An arginine on a loop of the OsmC family protein from Caldalkalibacillus thermarum offers a binder both a positive charge and a long side chain to lie against. Beside it, the target's helices mix lysines with hydrophobic residues. The design set against this site is a helical minibinder of 68 residues.

Target sequence: MKETLTYRAKENGFIINLPYGELHVSGDAQYGFRPYQLLVSAVAVCSGGVLRKILHKQRIKIDDIALSAEVTRREEGAQEIEKIHIHFKITGKNLSEQKIEKALALTRKHCSMVQSVKDSIEISESYELIDPEEN

Starting binder: GPLPGESPAERAERELRAALALVDRLEAALERRGHSDAEIDRIIDEMFDVFKRDEDIEAFFREALRRN

Predicted complex (target, then binder):
Amino acid sequence: MKETLTYRAKENGFIINLPYGELHVSGDAQYGFRPYQLLVSAVAVCSGGVLRKILHKQRIKIDDIALSAEVTRREEGAQEIEKIHIHFKITGKNLSEQKIEKALALTRKHCSMVQSVKDSIEISESYELIDPEEN
Amino acid sequence: GPLPGESPAERAERELRAALALVDRLEAALERRGHSDAEIDRIIDEMFDVFKRDEDIEAFFREALRRN
């Protein structure tokens, strides 16, 4: 399937109107979202969304999924992203590590954004399980 | 299998979507056979426990649907 996204130049950046709203992108954070942060966000949120869908279909009840992404960029050259590590904080009662690890493996295998970049960027995952009765 | 012109990323998304739709169809089939919601929950949970990481999830649930 092919789709065309059309951007318009503006002072110090570019803009596109998407169904949810305007997206401003710029290498200068004063004028829009930085490209590297958008790339990292796409990978991390895609993974979070896929994981949530799998847990739901598996009948695993969770209160929340929070995630953070640690990005490593090459210091020289194009300063391309080398690594993205996604850490999942999964809140729920009586969560099984074995079931969560299996769901994460499915997530990696079926997350389109991870699959799109896996040959160029090292993607890794970690998780922690949080009991909602604590903290 | 892959579709003509389909990228690996598109295939990954399509295969998961197809598999989760098969789970929905399996739930409906179990409901038609008289299973309670609690029984369906237990059956689906057990199928995910039996499913192995290396398996094709779409093929796994297609076979499960065929049997039920």
């Amino acid at each position: 399937m092919k789709e065309t996204l059309t951007y318009r130049a503006k002072e110090n950046g570019f803009i596109i109107n998407l169904p949810y709203g305007e997206l401003h992108v710029s290498g200068d954070a004063q004028y829009g979202f930085r490209p590297y942060q958008l790339l990292v966000s796409a990978v991390a949120v895609c993974s979070g969304g896929v994981l949530r869908k799998i847990l739901h279909k598996q009948r695993i009840k969770i209160d929340d999924i929070a995630l953070s992404a640690e990005v490593t960029r090459r210091e020289e050259g194009a300063q391309e992203i080398e690594k993205i590590h996604i850490h999942f904080k999964i809140t729920g009662k009586n969560l099984s590590e074995q079931k969560i690890e299996k769901a994460l493996a499915l997530t990696r295998k079926h997350c389109s954004m991870v699959q799109s970049v896996k040959d160029s960027i090292e993607i890794s995952e970690s998780y922690e399980l949080i009991d909602p009765e604590e903290n | 299998g892959p579709l003509p012109g389909e990228s690996p990323a598109e295939r990954a998304e399509r295969e998961l979507r197809a598999a989760l739709a098969l789970v929905d169809r399996l739930e409906a089939a179990l409901e038609r056979r008289g299973h309670s919601d609690a029984e369906i929950d237990r059956i689906i949970d057990e199928m995910f426990d039996v499913f192995k990481r290396d398996e094709d999830i779409e093929a796994f649930f297609r076979e499960a649907l065929r049997r039920n």

All structures and binding effects described here are computed rather than measured.

In the starting model, the binder's first helix runs past the target's H110, I54 and K57, while its second faces R59, K102 and L106. Each candidate is made from the best design so far and compared with it.

The first candidate combines A to T at position 9, E to F at 27, F to W at 48 and R to S at 53, and is predicted to bind far less tightly. The original residues meet the target around S112, R59, Q58 and E101, respectively. The variant cannot be placed reliably, and no single mutation can be blamed.

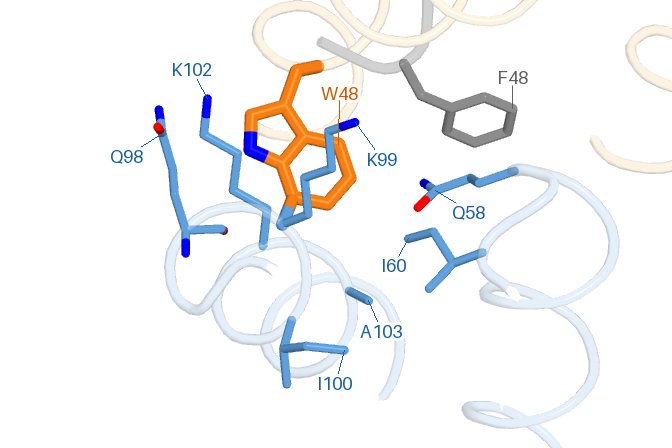
F to W at position 48 near the target's Q58, K99 and K102, with the old side chain gray, the new one orange and target residues blue. Each close-up shows one of several predicted models, with close polar atoms joined by dashes; some don't hold up in repeat predictions, and the text doesn't count them.

Changing F to S at position 51, in the second helix, strongly disfavors binding in the model. The phenylalanine rests against the target's L106 and makes a backbone hydrogen bond with K102. With serine, no dependable pose emerges, plausibly because a small polar group cannot cover the leucine.

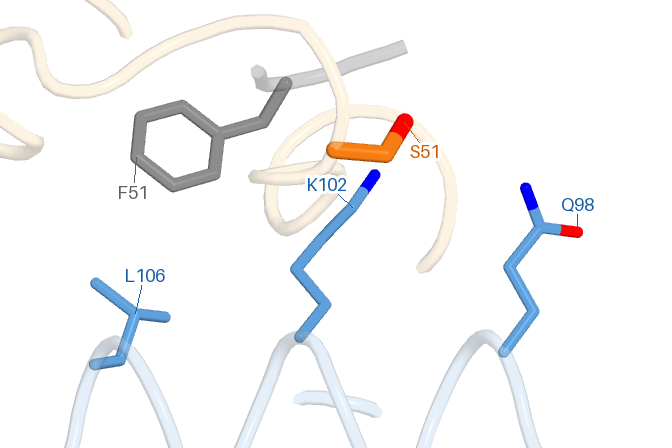
F to S at position 51, laid onto the earlier pose, near the target's K102 and L106.

With I to D at position 44, predicted binding strength shrinks sharply. The isoleucine lies against the target's R59, whereas the variant has no well-defined placement. Although aspartate complements arginine in charge, this position seems to need a nonpolar surface.

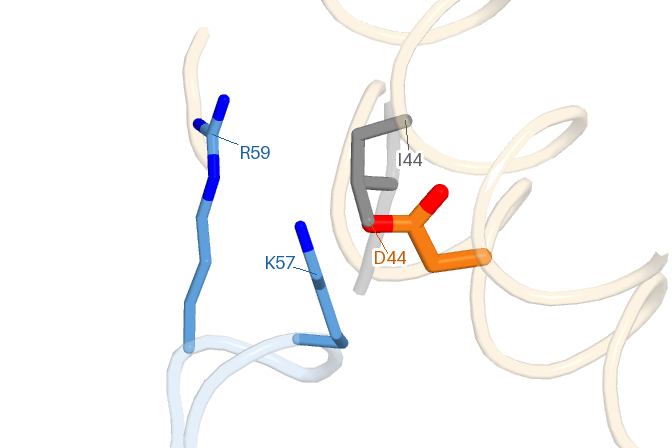
I to D at position 44 beside the target's K57 and R59.

Replacing I with V at position 57, in the third helix, is expected to be highly beneficial. The isoleucine touches the target's L106, but valine makes no lasting contact. Elsewhere, the binder's E31 and D37 gain salt bridges to R59, while D45 loses its bridge to K99. The shorter side chain may let the binder settle differently, and valine is carried forward.

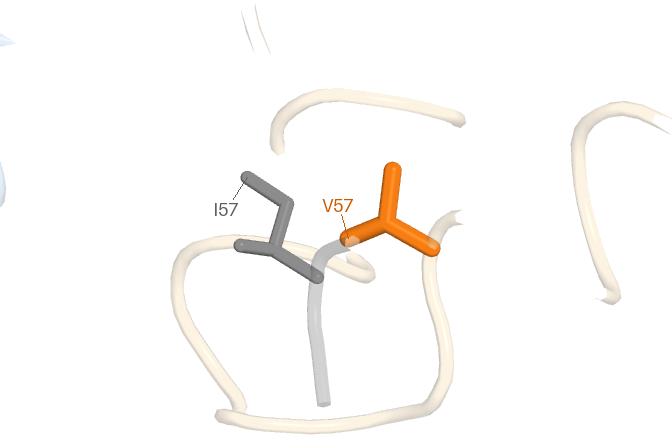
I to V at position 57, with the old binder laid onto the new pose and no target residue close enough to draw.

A mutation from K to V at position 52, late in the second helix, shifts predicted binding favorably. Both residues lie against the target's K102 and L106, and the valine adds a backbone hydrogen bond with K109. Removing a positive charge among lysines while keeping a compact nonpolar contact may explain the gain. This becomes the best design so far.

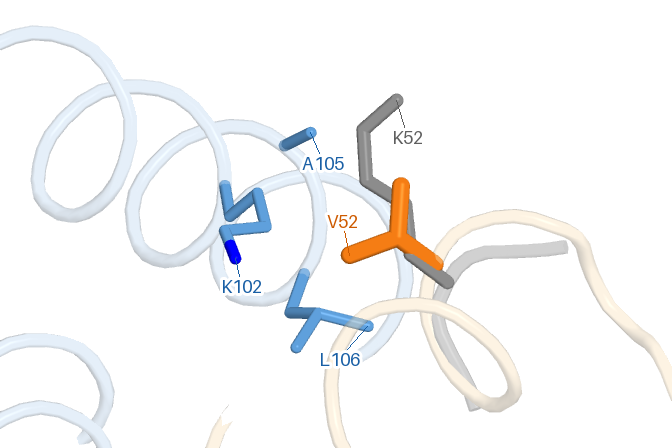
K to V at position 52 beside the target's K102, A105 and L106.

For V to P at position 52, the computed verdict is much worse. Proline gives up the contacts with the target's K102 and L106 and only grazes K109. It has no backbone amide hydrogen and may distort the end of the helix.

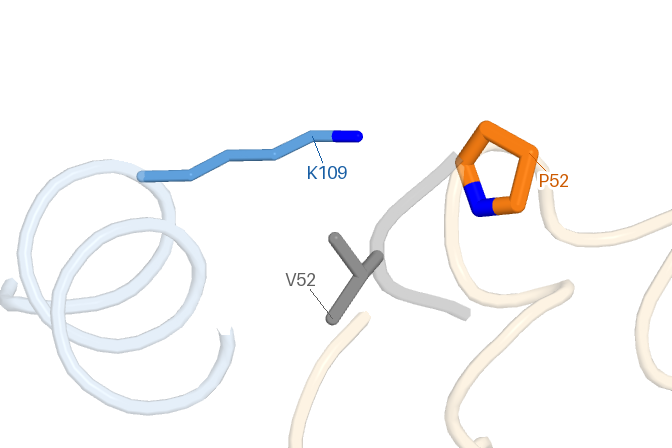
V to P at position 52 near the target's K109, with the old binder laid onto the new pose.

With R to A at position 17, I to L at 43, F to M at 51 and V to G at 52, the binder appears in the model to bind less tightly. Positions 17 and 43 make no sustained contact. Methionine keeps the target's L106 but loses H110, and glycine scarcely reaches L106. Thinner packing is a possible cause, though the mutations cannot be separated.

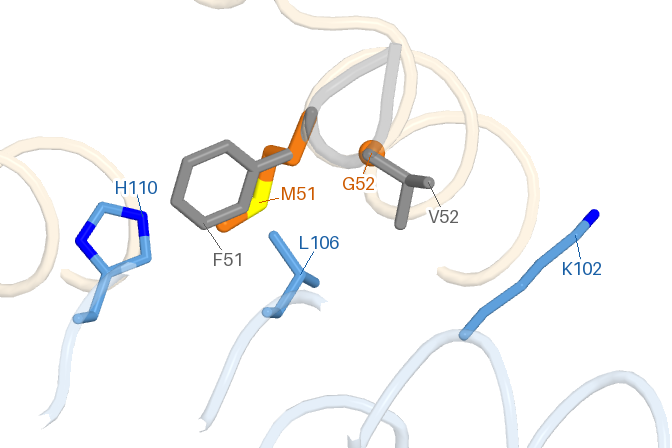
F to M at position 51 and V to G at 52 near the target's K102, L106 and H110.

Changing E to D at position 27, in the first helix, has an essentially neutral influence on predicted binding. Either acid forms a salt bridge with the target's R59, whose flexible side chain presumably accommodates the difference in reach. Glutamate stays.

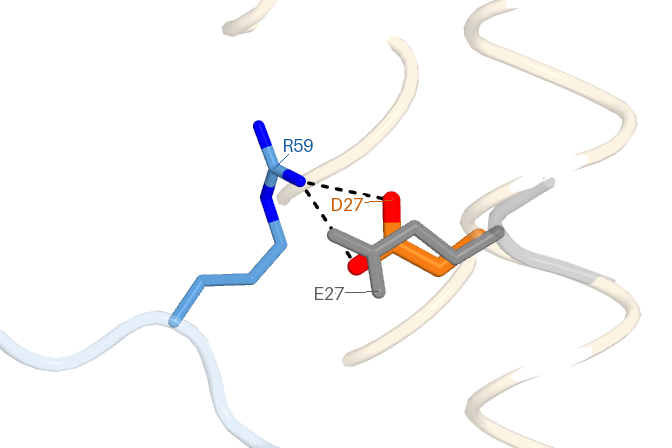
E to D at position 27 beside the target's R59.

For L to T at position 16, the computed strength of binding falls steeply. This first-helix leucine spans the target's I54 and H110. Threonine still touches H110 and adds a hydrogen bond to it, but loses I54, suggesting that the polar bond is a poor substitute for hydrophobic coverage.

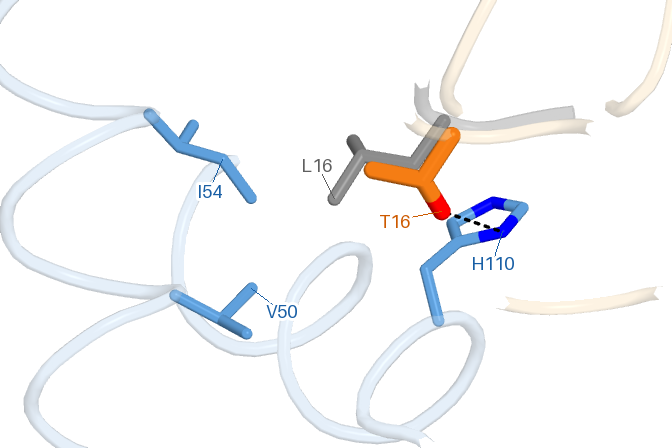
L to T at position 16 among the target's V50, I54 and H110.

Combining R to Q at position 11, E to I at 31, F to M at 51 and D to G at 54 is predicted to be beneficial. Position 11 stays clear of the target, and loop position 54 still only brushes K109. Position 31 loses its salt bridge to R59, methionine keeps L106 but not H110, and the binder's F48 gains contact with the target's I54. These contacts do not clearly explain the improvement, and all four mutations are carried forward together.

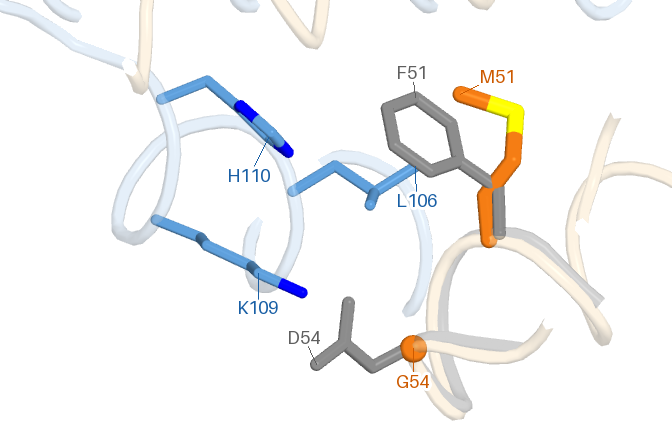
F to M at position 51 and D to G at 54 near the target's L106, K109 and H110.

Placed in the best design so far, E to A at position 27, I to N at 44, M to N at 51 and V to T at 52 shift modelled binding very unfavorably. No trustworthy pose remains. The set removes an acid facing the target's R59 and puts polar groups where nonpolar ones met R59 and L106, any of which could contribute.

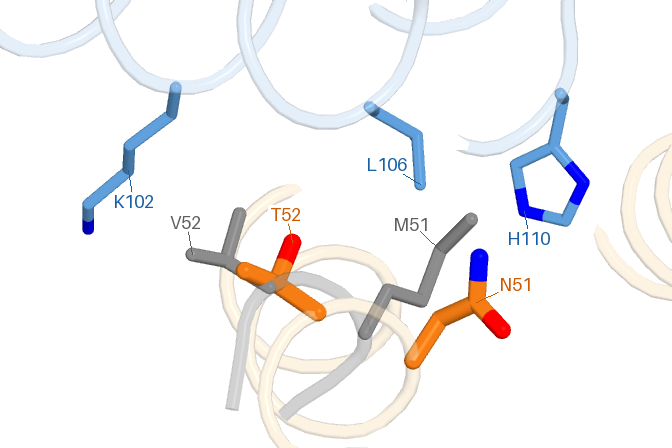
M to N at position 51 and V to T at 52 near the target's K102, L106 and H110.

For E to H at position 13, L to A at 20, M to I at 51 and V to F at 52, the prediction is much worse. The binder's E13 is marginal to the interface, but L20 lies along the target's K53 and K57, and positions 51 and 52 cover L106. The variant's placement is uncertain, so the cause is unresolved.

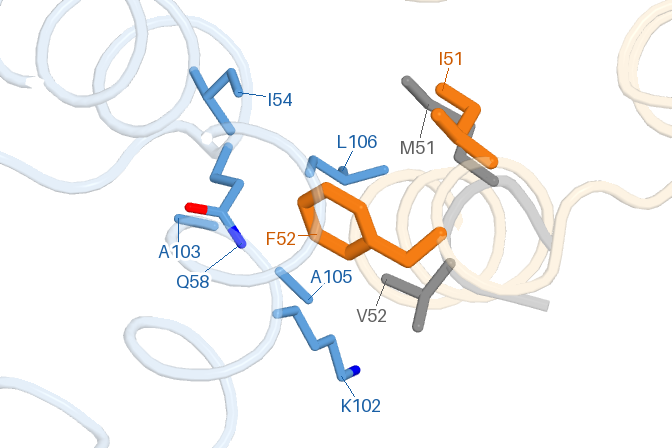
V to F at position 52 and M to I at 51, laid onto the earlier pose, near the target's K102 and L106.

With L to F at position 20, M to F at 51, V to Y at 52 and V to W at 57, the binder is expected to bind far less tightly. F20 adds contact with the target's I54 and Y52 with A105, while F51 keeps L106 and W57 finds no stable partner. However, the binder's L16 loses I54, and D45 loses its salt bridge to K102. The combined bulk may disturb the fit.

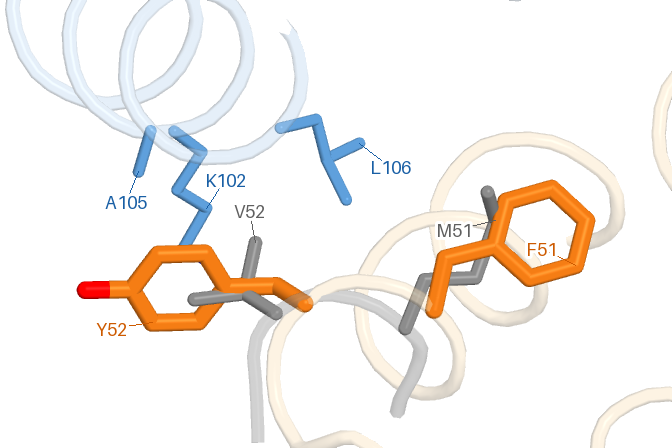
V to Y at position 52 and M to F at 51 near the target's K102, A105 and L106.

Changing D to E at position 37, early in the second helix, has little influence on computed binding. The salt bridge to the target's R59 survives, suggesting that either length of acid serves. Aspartate is retained.

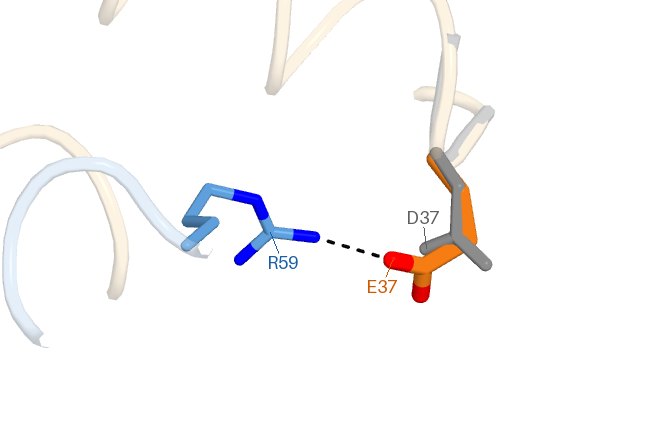
D to E at position 37 beside the target's R59.

For A to R at position 21, predicted binding strength persists. Neither residue engages the target steadily from this spot on the first helix, which probably explains why the added charge is tolerated. The mutation is not kept.

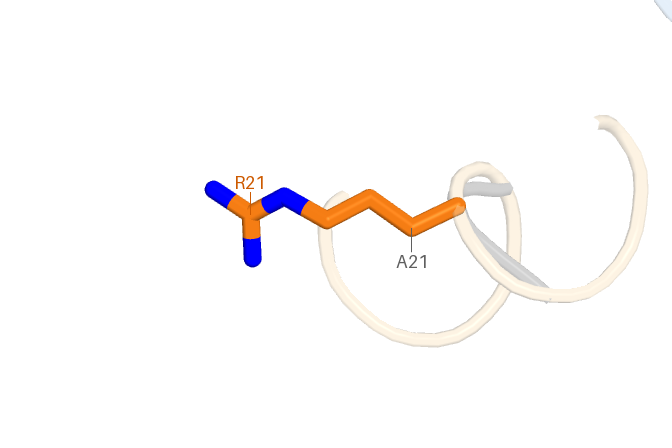
A to R at position 21, with no target residue close enough to draw.

Together, Q to R at position 11, I to L at 43, V to G at 52 and G to D at 54 are predicted to be very harmful. Positions 11 and 43 remain out of contact. The new aspartate forms a salt bridge with the target's K109, but glycine loses K102 and nearly loses L106. That lost packing may outweigh the bridge, although glycine is never tested alone.

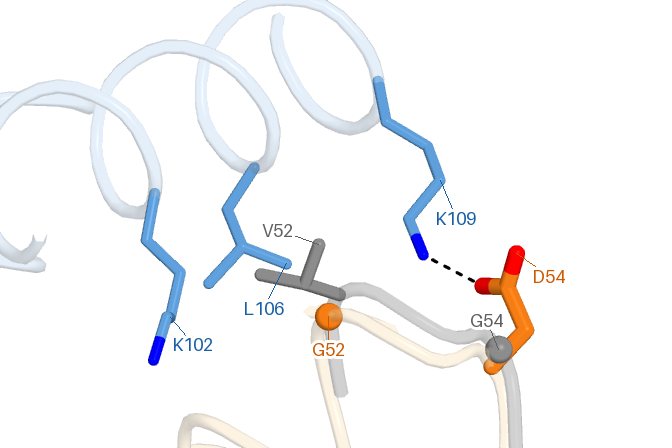
V to G at position 52 and G to D at 54 near the target's K102, L106 and K109.

A mutation from E to K at position 27 shifts computed binding strongly for the worse. Lysine still touches the target's R59, but the salt bridge disappears, as does the contact between the binder's I44 and that arginine. Since aspartate is tolerated here, charge reversal is the likely cause.

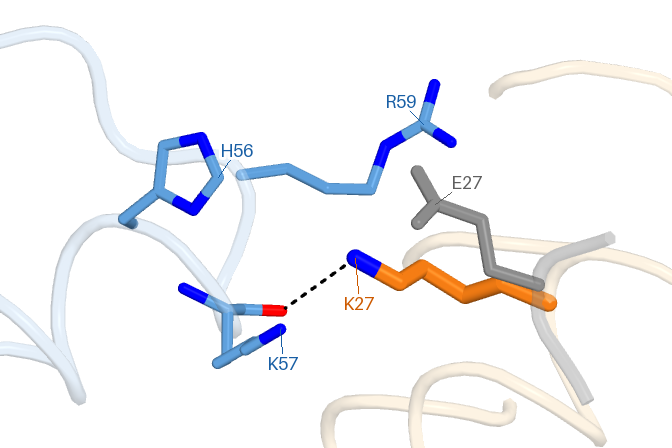
E to K at position 27 near the target's H56, K57 and R59.

For D to E at position 49, the model finds no appreciable difference. Both acids pair with the target's K102 from the second helix, so the extra length apparently adds nothing. Aspartate remains.

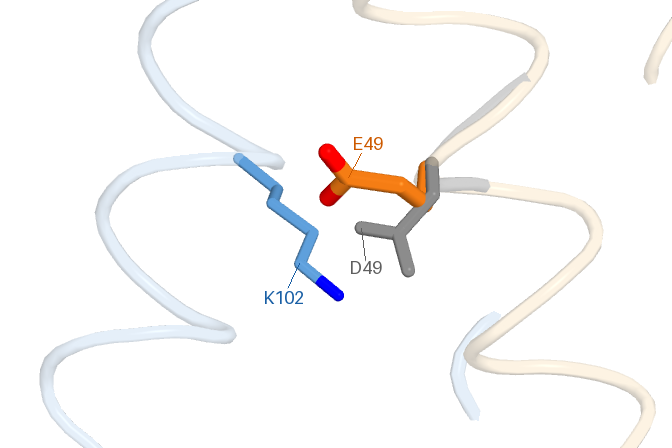
D to E at position 49 beside the target's K102.

With M to E at position 51, the binder is predicted to bind much less tightly. Glutamate still touches the target's L106 and gains a hydrogen bond to H110 and a backbone one with K109. The cost of holding a charge against leucine probably exceeds those gains, consistent with the earlier preference for phenylalanine over serine.

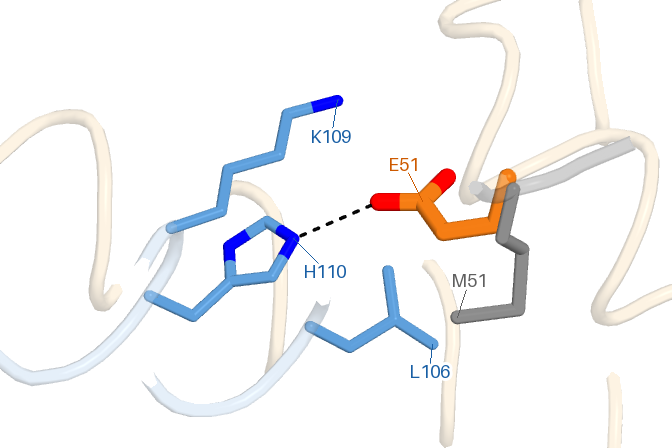
M to E at position 51 near the target's L106, K109 and H110.

The best design overall carries R to Q at position 11, E to I at 31, F to M at 51, K to V at 52, D to G at 54 and I to V at 57. It has a confidently modelled interface and is predicted to bind far better than the starting binder.

Final binder: GPLPGESPAEQAERELRAALALVDRLEAALIRRGHSDAEIDRIIDEMFDVMVRGEDVEAFFREALRRN

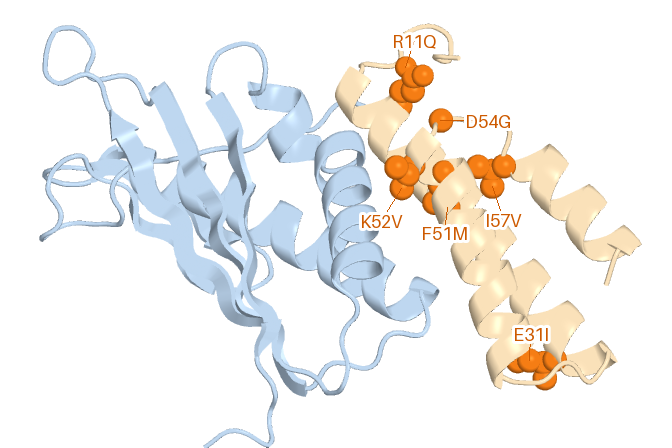
The final complex, with the target pale blue, the binder pale orange and side chains that differ from the start as orange spheres.

The predictions favor a binder that covers this target's hydrophobic patches and meets its positive charges with acids. Leucine at binder position 16 and phenylalanine at 48 cover the target's I54, while methionine or phenylalanine at 51 and a compact valine at 52 cover L106. The binder's L20 lies along K53 and K57, and valine is preferred to isoleucine at 57. The target's R59 is best served by both a nonpolar neighbor, isoleucine at 44, and nearby acids at 27, 37 and 41. Further acids at 24, 45 and 49 pair with K57 and K102, and acid length matters little where tested.

The models argue against polar or charged replacements at 16, 44 and 51, even when they add hydrogen bonds, and against lysine at 27 or proline at 52. Glycine and aromatic residues at 52 also warrant caution, although they are tested only alongside other mutations.